# Mutating an antibody Fv against Protein Tlp homolog

Target, Protein Tlp homolog from Bacillota (residues unprefixed): MAKPDNRADNEVHLQNHIDHTLANLREAEDYLDDHADEIPSDEKQAIEAKNDRRKSSINAFIAEKKDEARR

Starting Fv (heavy chain H:, light chain L:, each numbered sequentially): VH: EVQLVQSGAEVKKPGSSVKVSCKASGGIFSYSAISWVRQAPGQGLEWMGVIRINRGTTNYAQKFQGRVTITADESTSTAYMELSSLRSEDTAVYYCARGPAAVQYDFGFIYWGQGTLVTVSS VL: NFMLTQPHSVSESPGKTVTISCTRSSGSIGDGEVQWYQQRPGSAPTTVIYDNSQRPSGVPDRFSGSIDSSSNSASLTISGLKTEDEADYYCQSADIDKGIVVFGGGTKLTVL

All structures and outcomes here are computed predictions, and real binding may differ.

## Round 1: H:A101I and H:D106L

In CDR-H3, H:A101 rests against target Y31 and I47, while H:D106 forms salt bridges with K50 and R54. Set against the starting design, the variant is predicted to bind less well.

No reliable pose emerges, so new contacts cannot be assigned. Losing an acid beside two basic residues is a plausible cost, as is crowding by isoleucine. The start remains the working design.

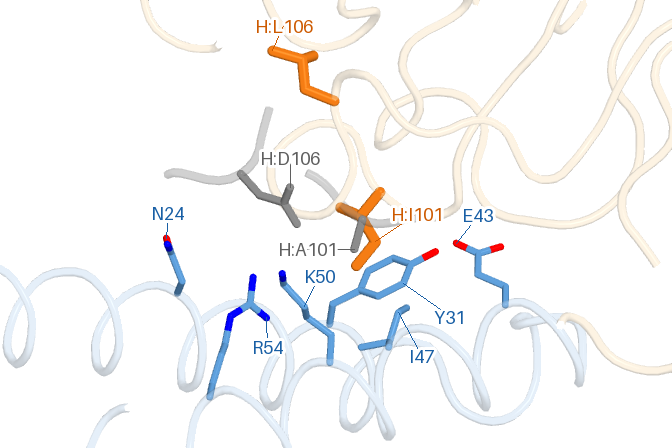
H:A101I and H:D106L, with old side chains gray, new ones orange, and target residues including Y31, I47, K50 and R54 blue. These views use one predicted model apiece and draw its polar contacts as dashes; the discussion ignores those that don't recur across predictions.

## Round 2: H:P100Y, H:V103A and L:Q54W

H:P100 grazes E43 and I47, and H:V103 lies against N24, E27 and A28. In CDR-L2, L:Q54 touches and hydrogen-bonds to R53. Predicted effect on binding: probable improvement.

H:Y100 covers E43, A46 and I47, H:A103 keeps only N24, and L:W54 meets A46 and A49. H:A101 gains a backbone hydrogen bond to E43. The small target alanines likely leave room for aromatic rings, which may outweigh two lost light-chain polar contacts. All three mutations enter the working design.

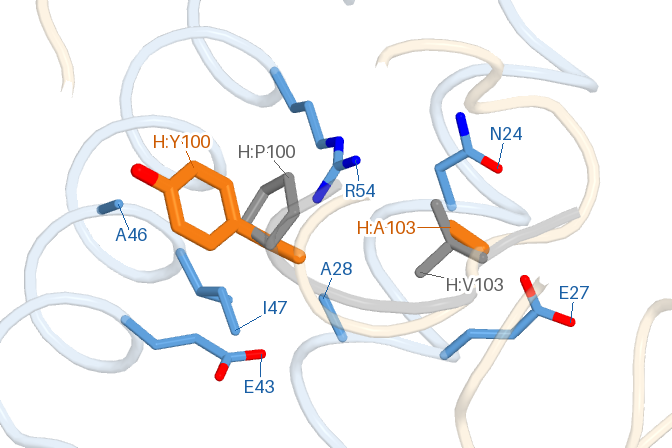
H:V103A and H:P100Y with target N24, E27, A28, E43, A46 and I47.

## Round 3: H:A103K and L:D97Y

H:A103 touches N24, and L:D97 in CDR-L3 only brushes H20. In the model, the pair strongly disfavors binding.

L:Y97 settles against H20, but H:K103 lands near K50 and R54. Repulsion between these positive charges is the likeliest cause, and both mutations are dropped.

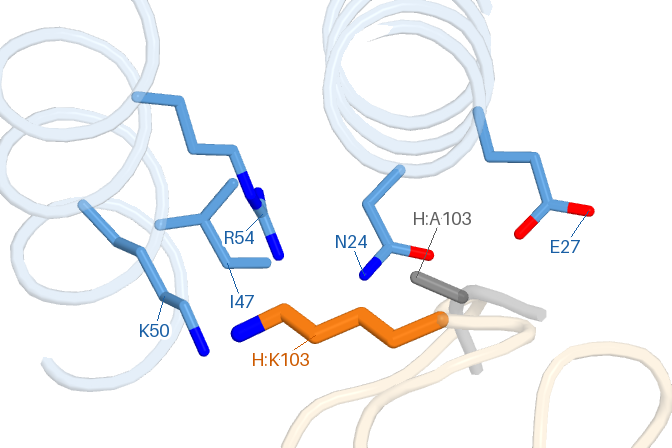
H:A103K with target N24, E27, K50 and R54.

## Round 4: H:G27L, H:Y100N and L:E33T

H:G27 in CDR-H1 skims P40, H:Y100 covers E43, A46 and I47, and L:E33 in CDR-L1 pairs with K50. Per the model, these mutations probably lower affinity sharply.

H:N100 retains only I47, L:T33 has no stable contact, and H:L27 hardly reaches E43. Giving up both aromatic packing and a salt bridge could explain the drop. None is kept.

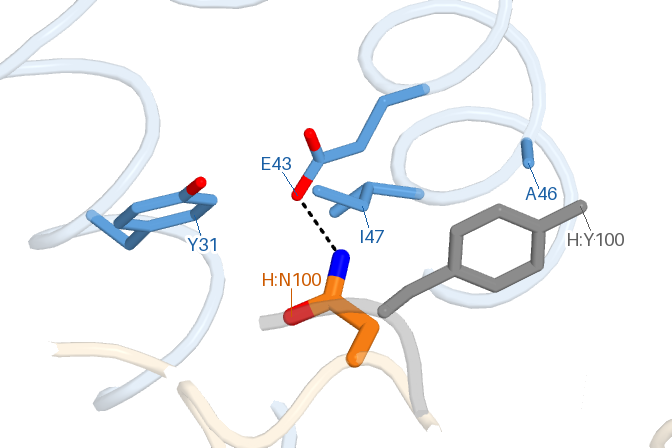
H:Y100N with target Y31, E43, A46 and I47.

## Round 5: H:Y105H and L:D51Y

H:Y105 lies along H20, A23 and N24, with a backbone hydrogen bond to N24. L:D51 in CDR-L2 touches K50 and forms a salt bridge with R53. The variant's predicted affinity decreases greatly.

H:H105 loses A23 and the backbone bond. L:Y51 trades its salt bridge for packing against A46 and K50 and a backbone bond to R53, while H:D106 loses both its bridges. Weaker charge pairing probably contributes, and the working design stands.

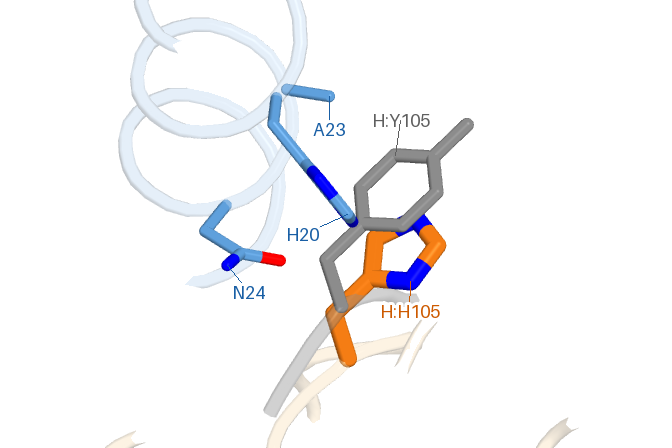
H:Y105H with target H20, A23 and N24.

## Round 6: H:A103Y and H:Q104N

H:A103 touches N24, and its CDR-H3 neighbor H:Q104 makes backbone hydrogen bonds to N24 and E27. Should both mutations be made, recognition of the target is expected to deteriorate.

H:Y103 reaches E27 and A28, but H:N104 hydrogen-bonds only to E27. The bulky ring or the shorter amide may shift the loop away from its backbone bonds. Neither is retained.

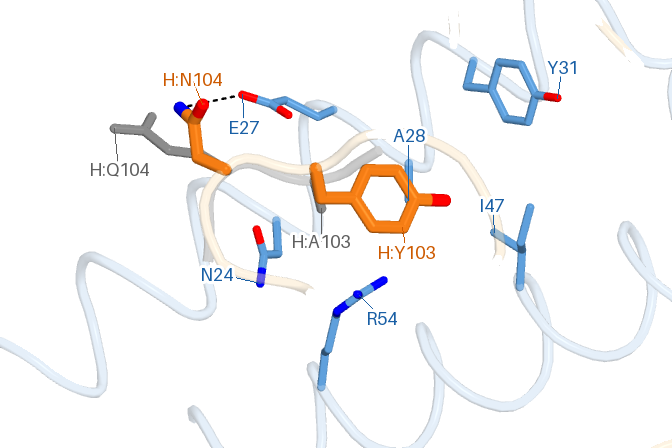
H:A103Y and H:Q104N with target N24, E27 and A28.

## Round 7: H:G99P and H:Y100F

H:G99 in CDR-H3 has no lasting contact, while H:Y100 rests on E43, A46 and I47. Compared with the working design, the variant's computed binding is inferior.

H:F100 keeps the same partners and H:P99 finds none, so the contacts do not explain the result. Proline may constrain the loop, or the tyrosine hydroxyl may matter. Both mutations are set aside.

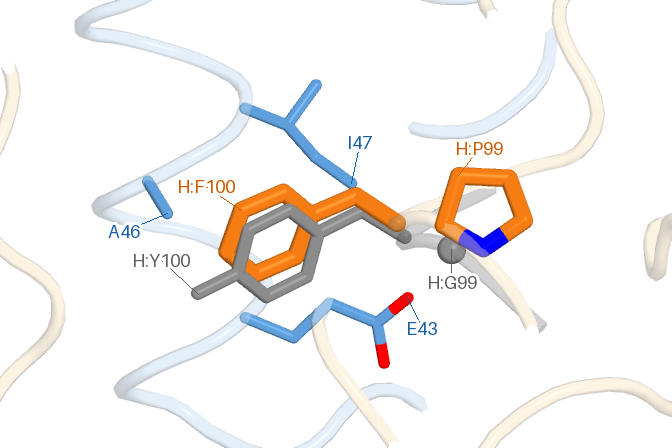
H:Y100F and H:G99P with target E43, A46 and I47.

## Round 8: H:D106Y and L:Y50H

H:D106 bridges to K50 and R54, and framework residue L:Y50 just reaches K50. Modelled effect on binding: probable severe impairment.

H:Y106 only grazes E27, and L:H50 has no stable partner. The pose shifts, with H:Y105 moving from H20 to A46 and K50, and H:Q104 losing both backbone bonds. The aspartate may therefore help hold CDR-H3 in register. The pair is discarded.

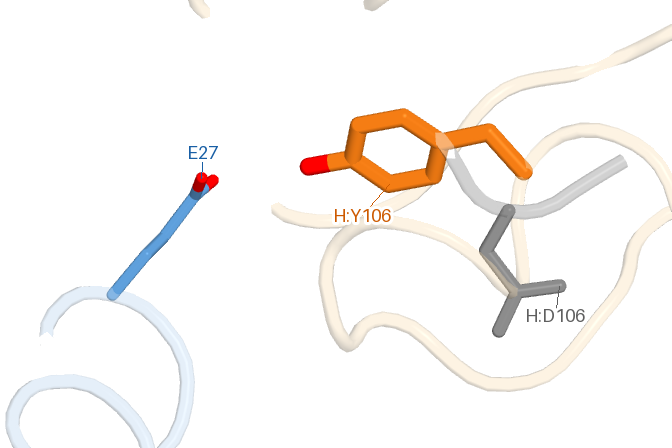
H:D106Y with target E27, the old binder overlaid on the new pose.

## Round 9: H:S32L and L:G99N

Neither H:S32 in CDR-H1 nor L:G99 in CDR-L3 contacts the target consistently. Together, the mutations are predicted to favor binding.

H:L32 still has no steady partner, and L:N99 merely brushes H20. Elsewhere, H:V2 meets P40, H:I28 gains a backbone bond to target Y31, and L:D31 leans on H13, while the salt bridges from H:R55 to E27 and H:D106 to K50 disappear. The benefit may be indirect, through loop shape. Both join the working design.

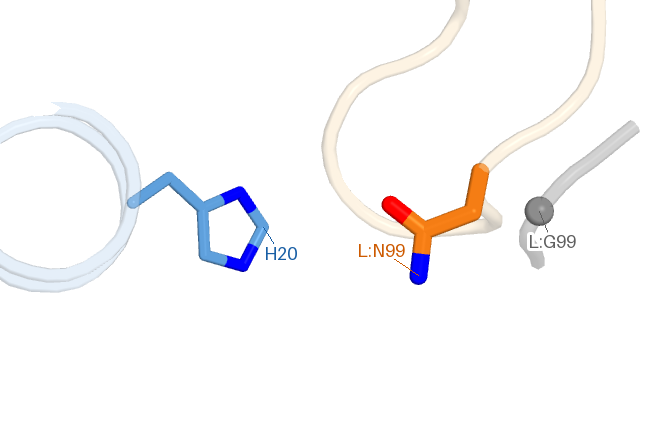
L:G99N with target H20.

## Round 10: H:Y31F, H:A101K and L:D97N

H:Y31 in CDR-H1 sits against target Y31 and H35. H:A101 touches target Y31 and makes a backbone bond to E43, and L:D97 now hydrogen-bonds to H13 and N16. According to the model, the trio probably lowers affinity.

H:F31 preserves the packing, H:K101 touches target Y31 without the E43 bond, and L:N97 only skims H20. Lost hydrogen bonds and a poorly accommodated lysine may both contribute. None carries forward.

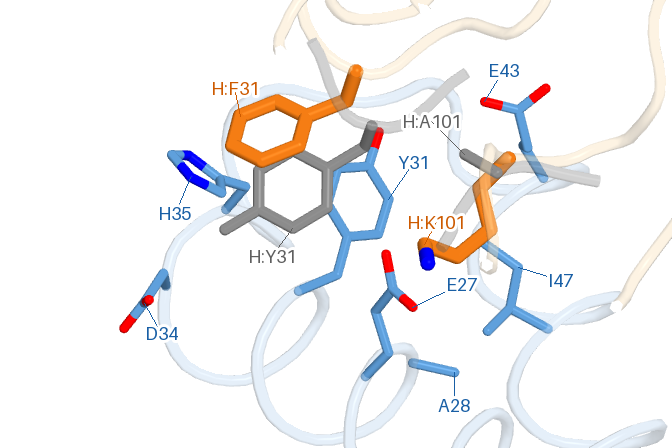
H:A101K and H:Y31F with target Y31, H35 and E43.

## Round 11: H:A101D and L:W54E

H:A101 contacts target Y31 and E43, while L:W54 now lies against A46 and R53. The variant's computed affinity decreases.

L:E54 gains a salt bridge to R53 but leaves A46. H:D101 loses the E43 bond, and neighboring H:A102 lifts off target E27 and Y31. An acid may fit poorly between the target glutamates, at a cost the new bridge does not repay. The working design is unchanged.

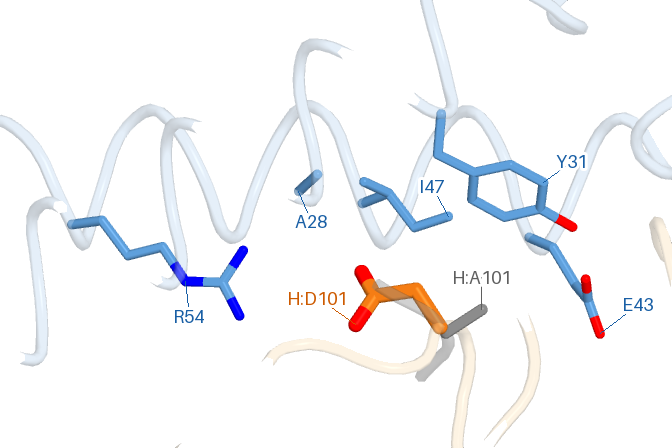
H:A101D with target A28, Y31, E43 and I47.

## Round 12: H:I28F and H:Y105N

H:I28 in CDR-H1 nestles against target Y31, H35 and E38, with a backbone bond to Y31. H:Y105 covers H20 and A23 and bonds to N24. With both mutations made, recognition is expected to deteriorate markedly.

H:F28 keeps the packing without the backbone bond, whereas H:N105 keeps its bond without the packing. As in round 5, replacing the tyrosine loses A23, suggesting that its large ring suits this stretch of helix. Both mutations are dropped.

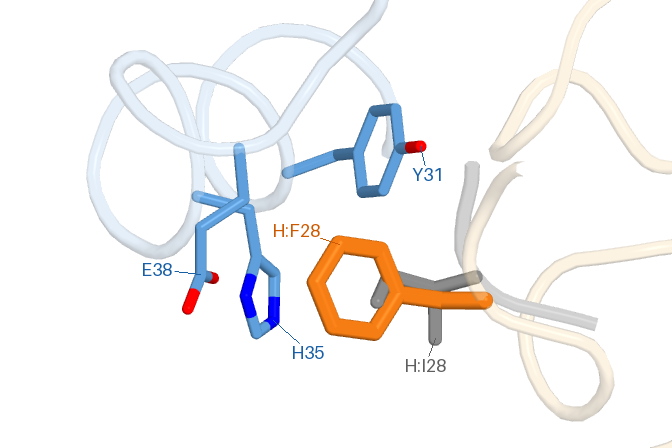
H:I28F with target Y31, H35 and E38.

## Round 13: H:I28S, H:A101R and L:I96L

H:I28 contacts target Y31, H35 and E38, and H:A101 contacts Y31 and E43. L:I96 in CDR-L3 rests on H13 and H17. Against the working design, predicted binding is far inferior.

H:S28 scarcely reaches target Y31, and L:L96 moves to H20. H:R101 forms a salt bridge with E27, but H:A102 again loses its packing. Serine is probably too small to replace isoleucine, and arginine may displace the loop. None is kept.

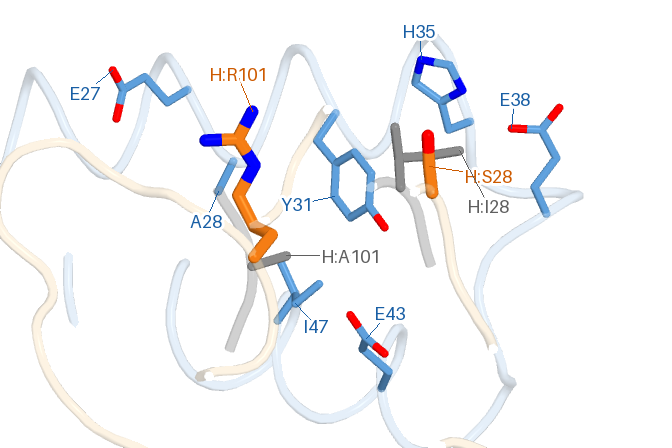
H:A101R and H:I28S with target E27, Y31, H35, E38 and E43.

## Round 14: H:Y31H, H:Q104K and L:D31S

H:Y31 touches target Y31 and H35, H:Q104 bonds to N24 and E27, and L:D31 in CDR-L1 hydrogen-bonds to H13 and H17. Computed effect on binding: probable impairment.

H:K104 preserves both backbone bonds, but H:H31 loses target H35 and L:S31 only brushes H17. L:I96 also leaves H13 and H17. A looser hold on the target histidines may be responsible, and the variant is set aside.

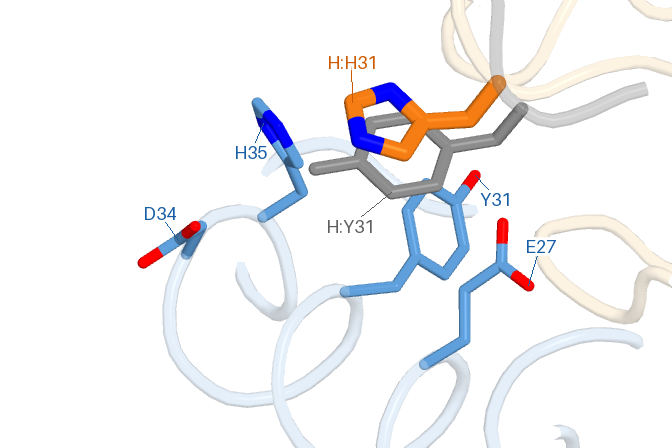
H:Y31H with target E27, Y31, D34 and H35.

## Round 15: H:A103L and L:E33A

H:A103 now lightly touches N24, E27 and R54, while L:E33 pairs with K50. These mutations strongly disfavor binding in the prediction.

H:L103 reaches A28, but H:A102 loses E27 and H:Q104 loses its N24 bond. L:A33 has no stable contact. Crowding in CDR-H3 and the missing salt bridge are both plausible causes and cannot be separated. Neither mutation is retained.

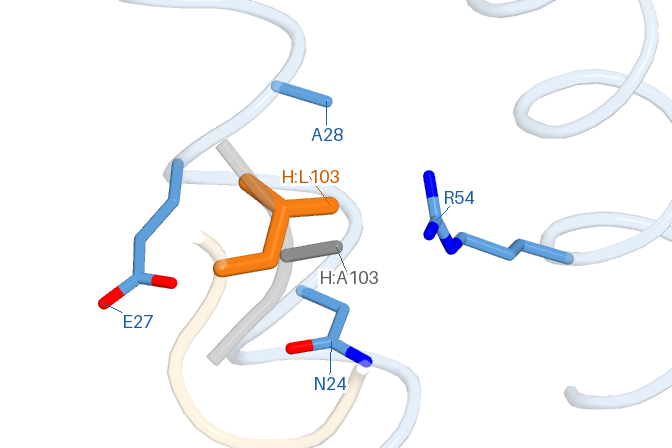
H:A103L with target N24, E27, A28 and R54.

## Round 16: H:N54S and L:Y50E

H:N54 in CDR-H2 grazes E27, and L:Y50 now has no consistent contact. Per the model, the pair probably boosts affinity.

H:S54 has no steady partner, while L:E50 forms a salt bridge with R53. Target E43 exchanges its contacts with H:Y100 and H:A101 for H:V2 and H:G27, and H:I28 gains I39. Another acid facing the basic patch is a likely benefit, though the rearrangement may also help. Both mutations are kept.

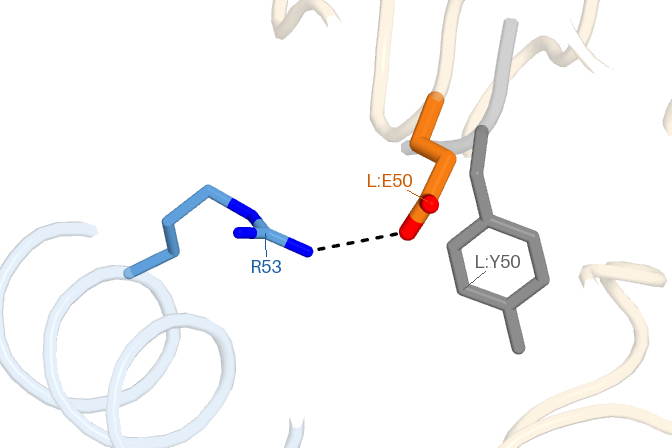
L:Y50E with target R53.

## The resulting design

The best design overall carries H:S32L, H:N54S, H:P100Y, H:V103A, L:Y50E, L:Q54W and L:G99N. It is predicted to bind far better than the start, with a confidently modelled interface.

Final sequence: VH: EVQLVQSGAEVKKPGSSVKVSCKASGGIFSYLAISWVRQAPGQGLEWMGVIRISRGTTNYAQKFQGRVTITADESTSTAYMELSSLRSEDTAVYYCARGYAAAQYDFGFIYWGQGTLVTVSS VL: NFMLTQPHSVSESPGKTVTISCTRSSGSIGDGEVQWYQQRPGSAPTTVIEDNSWRPSGVPDRFSGSIDSSSNSASLTISGLKTEDEADYYCQSADIDKNIVVFGGGTKLTVL

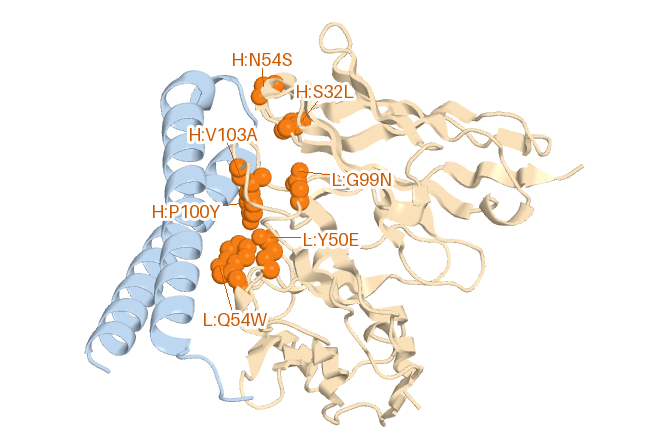
The final complex, with the target pale blue, the binder pale orange and side chains that differ from the start as orange spheres.

## What the predictions favor

Every round combines mutations, so preferences at single positions are inferences. The predictions favor acids facing target K50, R53 and R54, supplied by L:E33, L:E50, L:D51 and H:D106, while H:R98 pairs with E43.

They also favor broad side chains against the helices: H:Y100 on A46 and I47, H:Y105 on H20 and A23, L:W54 on R53, and H:I28 and H:Y31 on target Y31 and H35. Alanine appears to suit H:101 and H:103, probably letting CDR-H3 lie close enough for the backbone bonds of H:Q104 and H:Y105. L:D31 adds a hydrogen bond to H13.

The changes to avoid are bulk or charge at H:101 and H:103, removal of the acids facing the basic patch, and smaller replacements for the packing residues. A new salt bridge may not compensate when nearby packing is lost.